# Mutating a minibinder against a Clostridiaceae acyl dehydratase

The surface this binder covered on the acyl dehydratase from a Clostridiaceae bacterium was a stretch of exposed strand, rich in glycine and greasy side chains, with charged residues on the strands and loops nearby. The binder, a 63-residue miniprotein, laid a strand of its own alongside and brought its first helix down next to it.

Target sequence: MYLEDYVIGKSYELEEVIFTEEEIIRFAKEFDPRPIHVDKEAAKELYFGGIISSGLHTFVKCWSVWVKTFKDAEGMIAGMGIDNLRWHNPVYPGDHLKGTITIKDVKPREGKPNGVVTYHLHVVNQDDKDVMTMTAKALIKRRD

Starting binder: SPYFVPLIKNGLPNFIVLPKEVFGEPAEENKEDIVDVMKEDGFTDLSVEIFKETFDRLDRLNQ

Modelled complex:
Amino acid sequence: MYLEDYVIGKSYELEEVIFTEEEIIRFAKEFDPRPIHVDKEAAKELYFGGIISSGLHTFVKCWSVWVKTFKDAEGMIAGMGIDNLRWHNPVYPGDHLKGTITIKDVKPREGKPNGVVTYHLHVVNQDDKDVMTMTAKALIKRRD
Amino acid sequence: SPYFVPLIKNGLPNFIVLPKEVFGEPAEENKEDIVDVMKEDGFTDLSVEIFKETFDRLDRLNQ
Repeated sequence: MYLEDYVIGKSYELEEVIFTEEEIIRFAKEFDPRPIHVDKEAAKELYFGGIISSGLHTFVKCWSVWVKTFKDAEGMIAGMGIDNLRWHNPVYPGDHLKGTITIKDVKPREGKPNGVVTYHLHVVNQDDKDVMTMTAKALIKRRD
Repeated sequence: SPYFVPLIKNGLPNFIVLPKEVFGEPAEENKEDIVDVMKEDGFTDLSVEIFKETFDRLDRLNQ
């Protein structure tokens, strides 16, 4: 999509992802090796009662589902960061997560062949409980 | 593969994502546009200076 293709308020339902215990531990051993993410026995004695996904893993995996649609690829100049990343509920092995992208804003830049698109990602689990929310921004080309 | 440039926005860790297509002939125009948006969007002055230097280095590596 180019800048003109984005519609404020439009939503995109993303393909569901499943978090396995093996991948949770593998990711966390490299990137977030806290006991609650890597050590099954220690995690049983902690507040969540078992292994949970790193919040970093939940973020990158769920966002990657949007990226893999390539819907923003044609107009993409740069990713302009993320804001208000929040984890609301833990992600356990076997959880099914479903993301929804909503176009929150489209802001053409005065006198420029581009503008800023603001995406909101809302992720829920199989019980329809909030897991994660975030805002992402990108600098996107006009078609012409 | 895109480049990730780690930076500070509103006092918190953040980043800019640079696909390889941003470099080369359009690089200076793209850099200027990205910097303008960064300044409006709460990236620190230090982050803007780090970004400019990092961008120029990555552009050279992609020529």

All structures and binding effects here were inferred by computation, and none was observed in an experiment. A script chose the mutations, and each mutant was built on the best design so far and compared with it. Mutated positions always belong to the binder.

## Mutant 1: positions 18 and 41

This mutant changed leucine 18 to lysine and aspartate 41 to serine. Leu18, on the binder's second strand, grazed the target's Ala78, while Asp41, in a loop, made a salt bridge with the target's Lys137 and lay near its Asp83.

The pair was predicted to strongly disfavor binding. No reliable bound arrangement emerged. Losing the salt bridge or putting a charge in a greasy spot could each have been responsible.

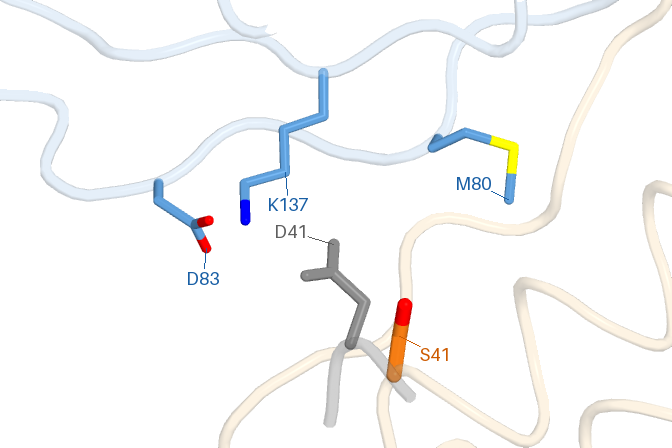
Aspartate 41 to serine beside Met80, Asp83 and Lys137, with the old side chain gray, the new one orange and target residues blue. In every panel, a dashed line is a polar contact in that particular model; the description keeps to bonds found in a majority of the models.

## Mutant 2: positions 17, 29 and 36

The mutations were valine 17 to methionine, glutamate 29 to glutamine and aspartate 36 to glutamate. Val17 rested on the target's Gly79, hydrogen-bonding backbone to backbone. In the first helix, Glu29 had no lasting contact and Asp36 made a salt bridge with the target's Arg109.

Together they boosted predicted affinity, and all three were carried forward. Met17 kept the Gly79 contacts and also reached the target's Met76, Glu36 kept the salt bridge, and Gln29 stayed uninvolved. The binder's Lys9 and Asp41 lost some packing. Methionine's longer reach was a plausible benefit, though it was not tested alone.

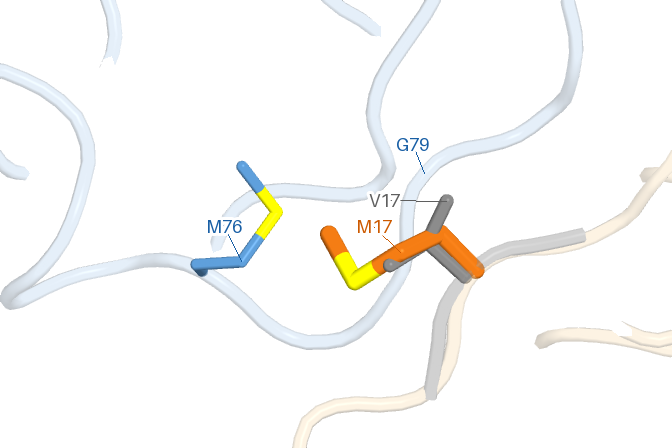
Valine 17 to methionine, with the target's Met76 and Gly79.

## Mutant 3: position 14

Next came asparagine 14 to aspartate, on the second strand, where Asn14 hydrogen-bonded to the backbone of the target's Ile82.

The resulting binder was predicted to grip less firmly than the best design so far. Asp14 kept that bond and nestled against the target's Gly81 and Ile82, but it brought a negative charge near the target's Asp83. Repulsion probably outweighed the added packing.

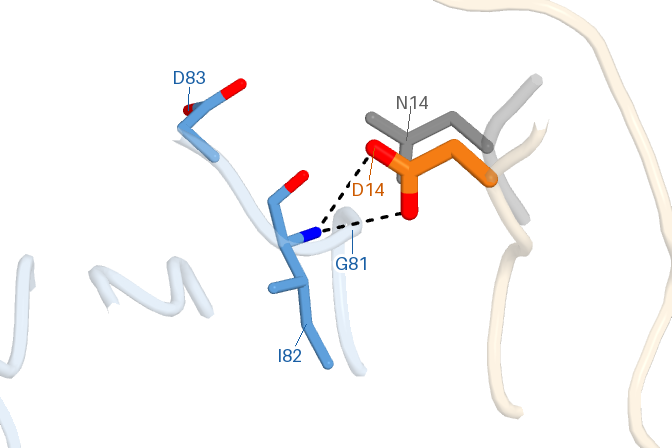
Asparagine 14 to aspartate, with the target's Gly81, Ile82 and Asp83.

## Mutant 4: position 9

Lysine 9 to aspartate reversed a charge on the first strand. Lys9 made a salt bridge with the target's Asp83, but also sat near the like-charged Lys137 of the target.

The computed verdict was strongly unfavorable, and the binder could no longer be placed with confidence. Facing Asp83 with another acid likely cost more than any attraction to Lys137 could repay.

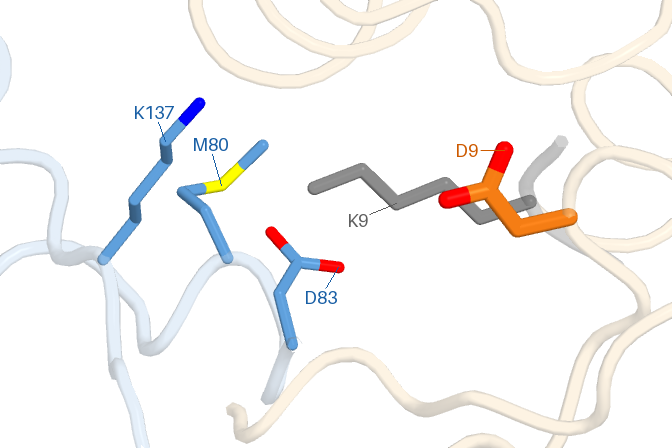
Lysine 9 to aspartate, with the target's Met80, Asp83 and Lys137.

## Mutant 5: position 33

This mutant changed aspartate 33 to leucine in the first helix. Asp33 lay against the target's Arg109, forming a salt bridge, and hydrogen-bonded to the target's Asn114.

With this mutation, the binder was expected to bind much worse. Leu33 merely leaned on Asn114, having no way to make either polar bond. New contacts elsewhere, including a salt bridge from the binder's Glu36 to the target's Lys112, apparently could not compensate.

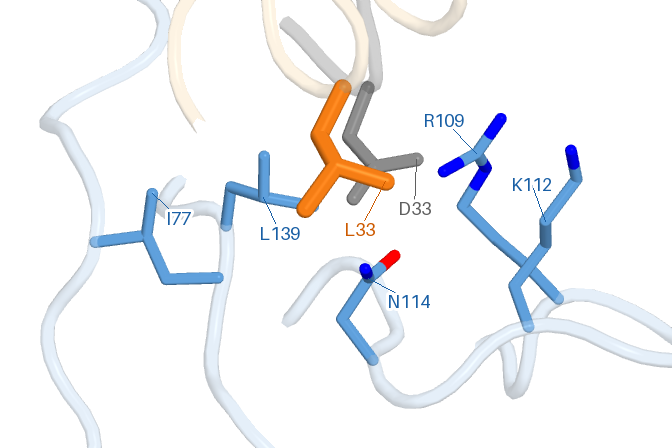
Aspartate 33 to leucine, with the target's Arg109, Lys112 and Asn114.

## Mutant 6: position 34

Isoleucine 34 to methionine swapped one greasy helix residue for another. Ile34 sat against the target's Ile77, Ala78 and Met80.

In silico, this looked like a downgrade. Met34 held on to Ala78 and Met80 but lost Ile77, while the binder's Pro19 and Asp41 gained some packing. Isoleucine, branched close to its backbone, may have fitted this patch more snugly than a flexible, straight chain.

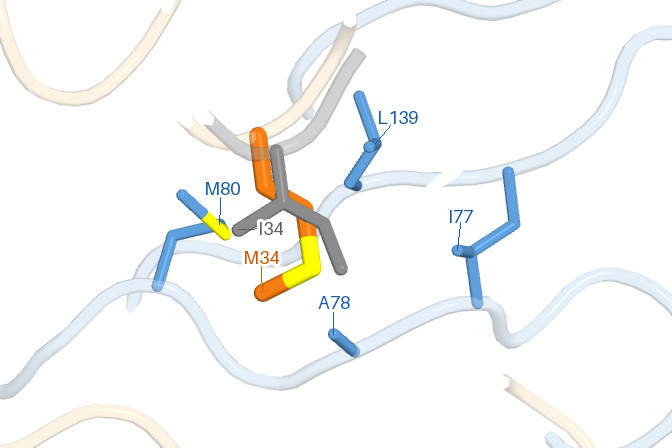
Isoleucine 34 to methionine, with the target's Ile77, Ala78 and Met80.

## Mutant 7: position 43

The mutation here was phenylalanine 43 to tryptophan, in the loop after the first helix. Phe43 only brushed the target's Met80.

It was predicted to favor binding and joined the best design so far. Trp43 settled against the target's Gly81. Glycine has no side chain and leaves its backbone exposed, so the broader ring probably covered surface that phenylalanine could not reach.

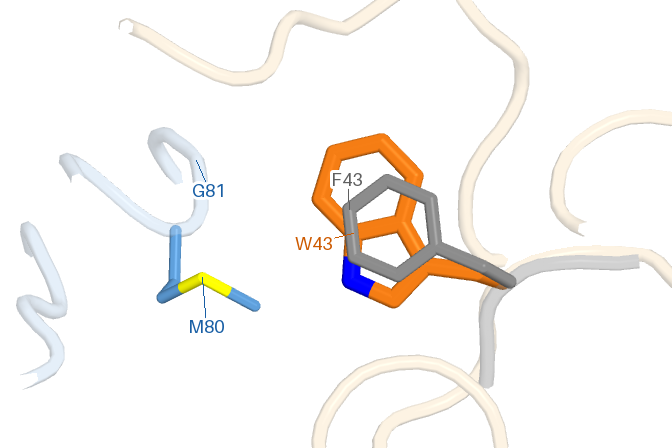
Phenylalanine 43 to tryptophan, with the target's Met80 and Gly81.

## Mutant 8: positions 18, 37 and 43

This mutant combined leucine 18 to threonine, valine 37 to alanine and tryptophan 43 to glutamine. On the target, Leu18 skimmed Ala78, Trp43 covered Gly81, and Val37, from the first helix, touched Met80, Arg109 and Val116.

The trio severely compromised predicted affinity, leaving no convincing complex. Each mutation removed hydrophobic bulk, a plausible cause, but their shares could not be separated.

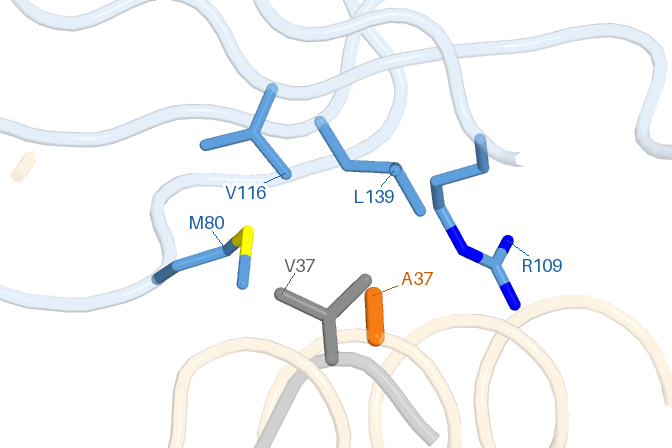
Valine 37 to alanine, with the target's Met80, Arg109 and Val116.

## Mutant 9: positions 17, 29 and 43

Methionine 17 to valine, glutamine 29 to glutamate and tryptophan 43 to phenylalanine restored three starting residues. On the target, Met17 touched Met76 and Gly79, Gln29 brushed Lys112, and Trp43 lay on Gly81.

The modelled grip was less firm than that of the best design so far. The packing on Met76 and Gly81 disappeared, Glu29 just grazed the target's Pro113, and the binder's Asp33 gained a salt bridge with Lys112. This fitted the benefit of Trp43 in mutant 7, without settling what Met17 contributed.

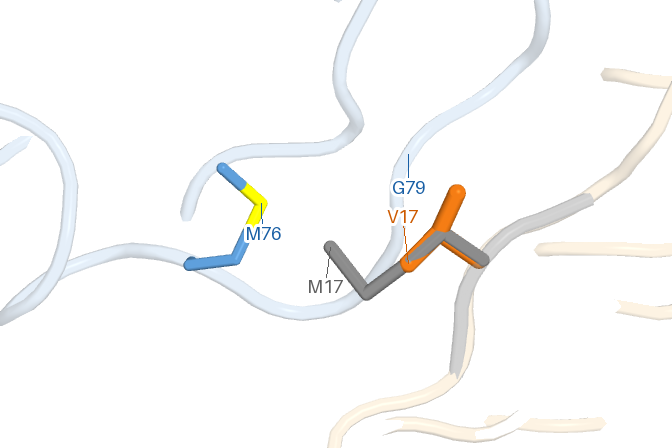
Methionine 17 to valine, with the target's Met76 and Gly79.

## Mutant 10: position 41

Aspartate 41 to arginine flipped a loop charge. Asp41 leaned on the target's Lys137 in a salt bridge, with the target's negative Asp83 also close.

The prediction was heavily unfavorable, with no trustworthy placement of the binder. Arginine might have suited Asp83, but it would have set a bulky positive group against Lys137. Like the serine in mutant 1, it gave up the salt bridge, the likeliest common explanation.

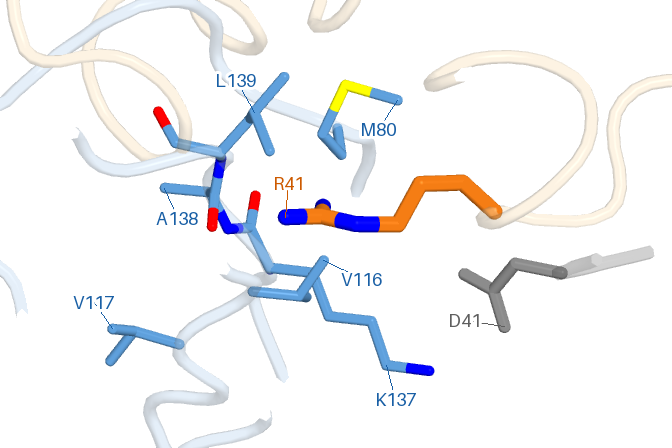
Aspartate 41 to arginine, laid onto the earlier design's pose, near the target's Met80, Val116, Lys137 and Leu139.

## Mutant 11: position 22

Valine 22 to phenylalanine enlarged a loop residue that rested on the target's Ile77.

With the ring in place, the binder was predicted to bind far worse. Phe22 still touched Ile77, so the contacts did not explain the drop. The ring may have crowded the binder's own loop.

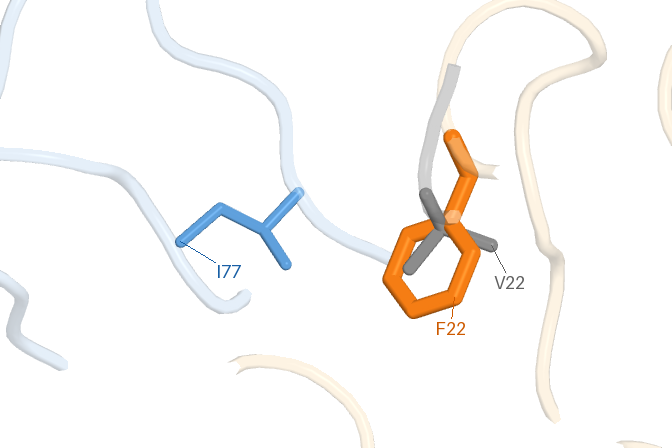
Valine 22 to phenylalanine, with the target's Ile77.

## Mutant 12: positions 9, 33 and 36

The mutations were lysine 9 to glutamate, aspartate 33 to leucine and glutamate 36 to glutamine. Lys9 paired with the target's Asp83, both acids paired with its Arg109, and Asp33 also bonded to its Asn114.

Computationally, this looked like a major downgrade. Glu9 lost touch with the target, Leu33 moved onto the target's Ile77 and Leu139, and Gln36 held Arg109 through a hydrogen bond only. Other contacts shifted, with the binder's Glu40 picking up Arg109. Losing the original charge pairs probably dominated, as mutants 4 and 5 suggested.

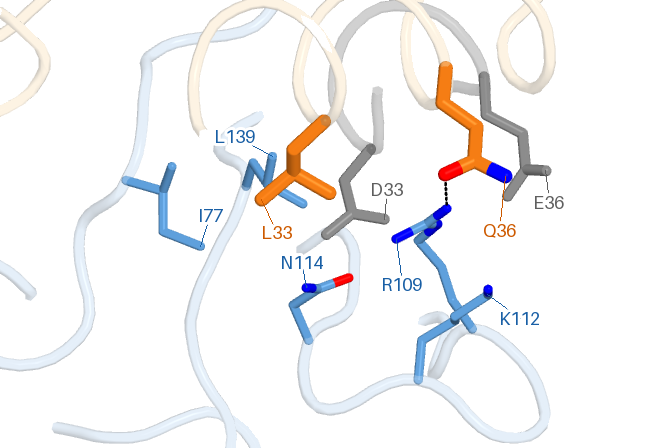
Aspartate 33 to leucine and glutamate 36 to glutamine, with the target's Ile77, Arg109, Asn114 and Leu139.

## Mutant 13: positions 46 and 59

Leucine 46 to lysine and aspartate 59 to tyrosine both fell in the second helix, where neither old residue had a lasting contact with the target.

The pair favored binding in the prediction, and both were carried forward. Neither new residue engaged the target, so the contacts offered no explanation. An effect on the binder's own fold was possible, from either mutation or both.

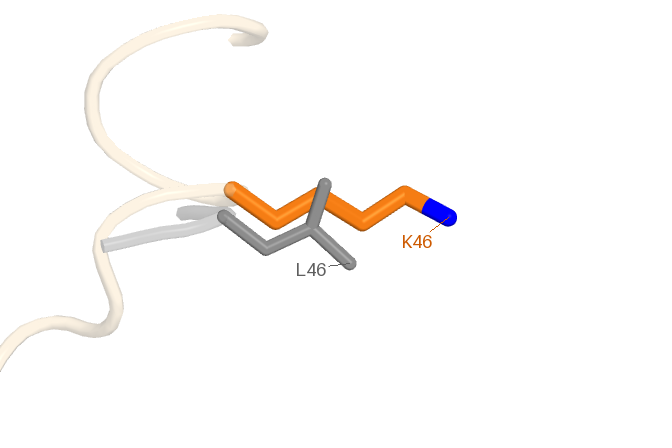
Leucine 46 to lysine, with no target residue near enough to draw.

## Mutant 14: positions 14, 17 and 36

This mutant made asparagine 14 to phenylalanine, methionine 17 to serine and glutamate 36 to aspartate. On the target, Asn14 bonded to the Ile82 backbone, Met17 touched Met76 and Gly79, and Glu36 paired with Arg109.

The combination sharply cut predicted affinity, and no dependable complex formed. Asp36 had reached Arg109 in the starting design, so suspicion fell on the strand mutations, which removed a hydrogen-bonding side chain and a greasy one.

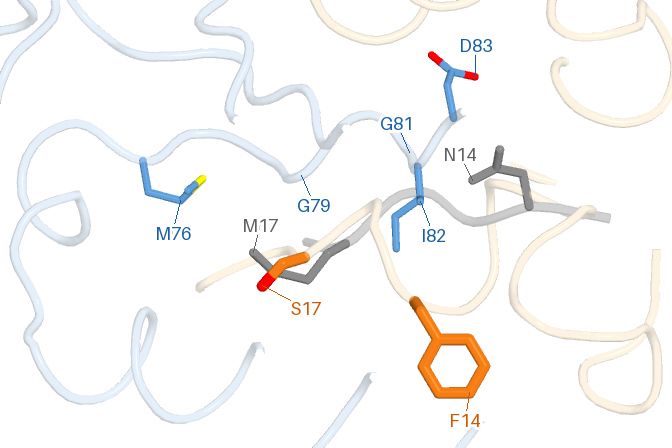
Methionine 17 to serine and asparagine 14 to phenylalanine, with the target's Met76, Gly79, Gly81, Ile82 and Asp83.

## Mutant 15: position 2

Proline 2 to tyrosine altered a loop at the start of the chain, with no steady hold on the target.

This yielded a binder expected to grip less firmly than the best design so far. Tyr2 made no lasting contact either, leaving the result unexplained by the interface.

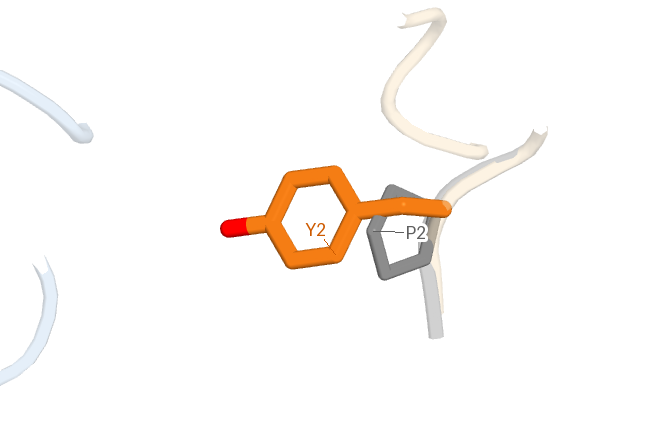
Proline 2 to tyrosine, with no target residue near enough to draw.

## Mutant 16: position 14

Asparagine 14 to aspartate returned, now alongside Trp43, Lys46 and Tyr59. Asn14 still bonded to the backbone of the target's Ile82.

The computed call was unfavorable. As in mutant 3, Asp14 kept the bond and added packing but sat near the target's Asp83, supporting the idea of charge repulsion.

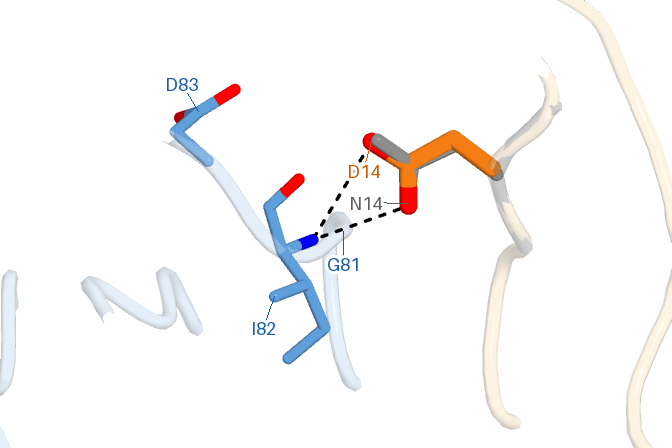
Asparagine 14 to aspartate, beside the target's Gly81, Ile82 and Asp83.

## Mutant 17: positions 14, 15 and 34

The mutations were asparagine 14 to serine, phenylalanine 15 to alanine and isoleucine 34 to leucine. On the target, Asn14 bonded to Ile82, Phe15 lay on Ile82 and paired backbones with Gly81, and Ile34 covered Ile77, Ala78 and Met80.

With all three, predicted binding was much worse. The hydrogen bonds survived, but Ala15 no longer reached Ile82, Leu34 traded Ile77 for the target's Leu139, and the binder's Val22 also left Ile77. Strand pairing seemingly needed side-chain packing to support it.

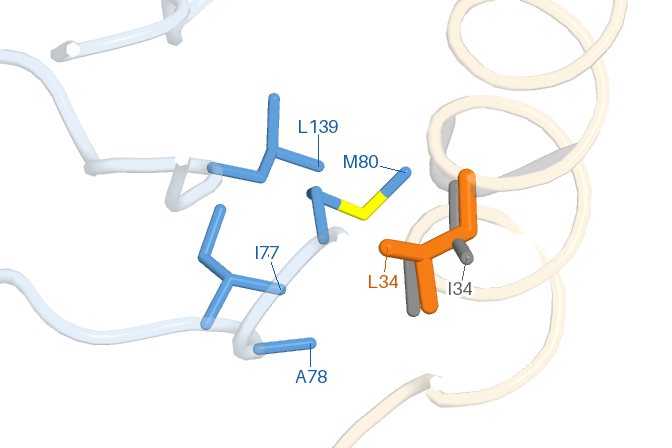
Isoleucine 34 to leucine, with the target's Ile77, Ala78, Met80 and Leu139.

## Mutant 18: positions 16, 34 and 37

This mutant joined isoleucine 16 to arginine, isoleucine 34 to phenylalanine and valine 37 to alanine. All three old residues pressed on the target's Met80, with Ile34 also on its Ile77 and Ala78, and Val37 on its Arg109 and Val116.

In silico it looked like a steep downgrade, with no credible bound structure. A charge, a bulky ring and a gap arriving together probably disrupted the greasy cluster around Met80.

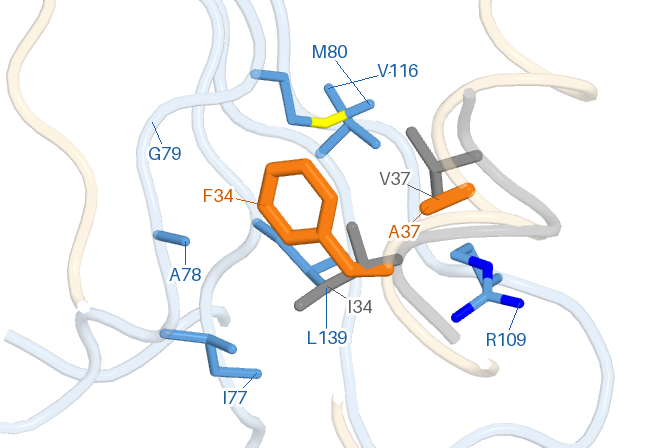
Isoleucine 34 to phenylalanine and valine 37 to alanine, with the target's Ile77, Ala78, Met80, Arg109 and Val116.

## Mutant 19: positions 18 and 38

Leucine 18 to phenylalanine came with methionine 38 to isoleucine, in the first helix. Leu18 and Met38 only lightly touched the target's Ala78 and Met80, respectively.

These mutations were predicted to strongly disfavor binding. Phe18 pressed on Ala78 and Ile38 still grazed Met80, but the binder's Ile16, Met17 and Pro19 lost their packing on the target's Met80, Met76 and Ile77. The ring may have pried the strand away, though Ile38 could also have contributed.

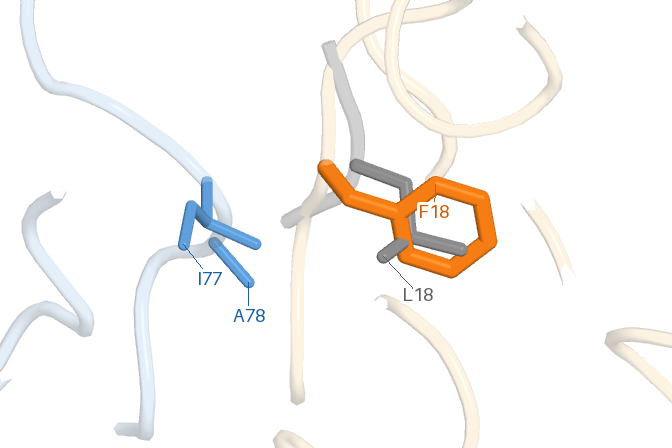
Leucine 18 to phenylalanine, with the target's Ile77 and Ala78.

## What the predictions favored

The best design overall was mutant 13, carrying Met17, Gln29, Glu36, Trp43, Lys46 and Tyr59. It was predicted to bind far better than the starting design, through a confidently modelled interface.

Final binder: SPYFVPLIKNGLPNFIMLPKEVFGEPAEQNKEDIVEVMKEDGWTDKSVEIFKETFDRLYRLNQ

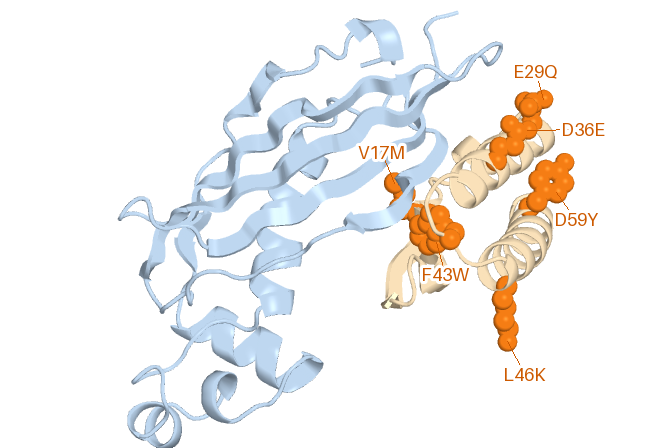
The final complex, with the target pale blue, the binder pale orange and the side chains that differ from the start as orange spheres.

The predictions favored a binder strand paired with the target's Gly79 and Gly81 through positions 17 and 15, surrounded by well-fitted hydrophobic side chains. Ile16, Ile34 and Val37 enclosed the target's Met80, Phe15 covered its Ile82, and Pro19, Val22 and Ile34 met its Ile77. Tryptophan at 43, over Gly81, was the only gain traced to a single mutation, while methionine at 17 was a plausible one.

Around that core, they favored matched charges: lysine at 9 for the target's Asp83, acids at 33 and 36 for its Arg109, and aspartate at 41 for its Lys137. Position 14 did best with a neutral hydrogen-bond donor.

The changes to avoid, by these predictions, were breaking those salt bridges, adding an acid beside Asp83, enlarging Val22 and replacing Ile34. Every mutant that altered Leu18 or shrank Val37 also fared badly, though always with other mutations present.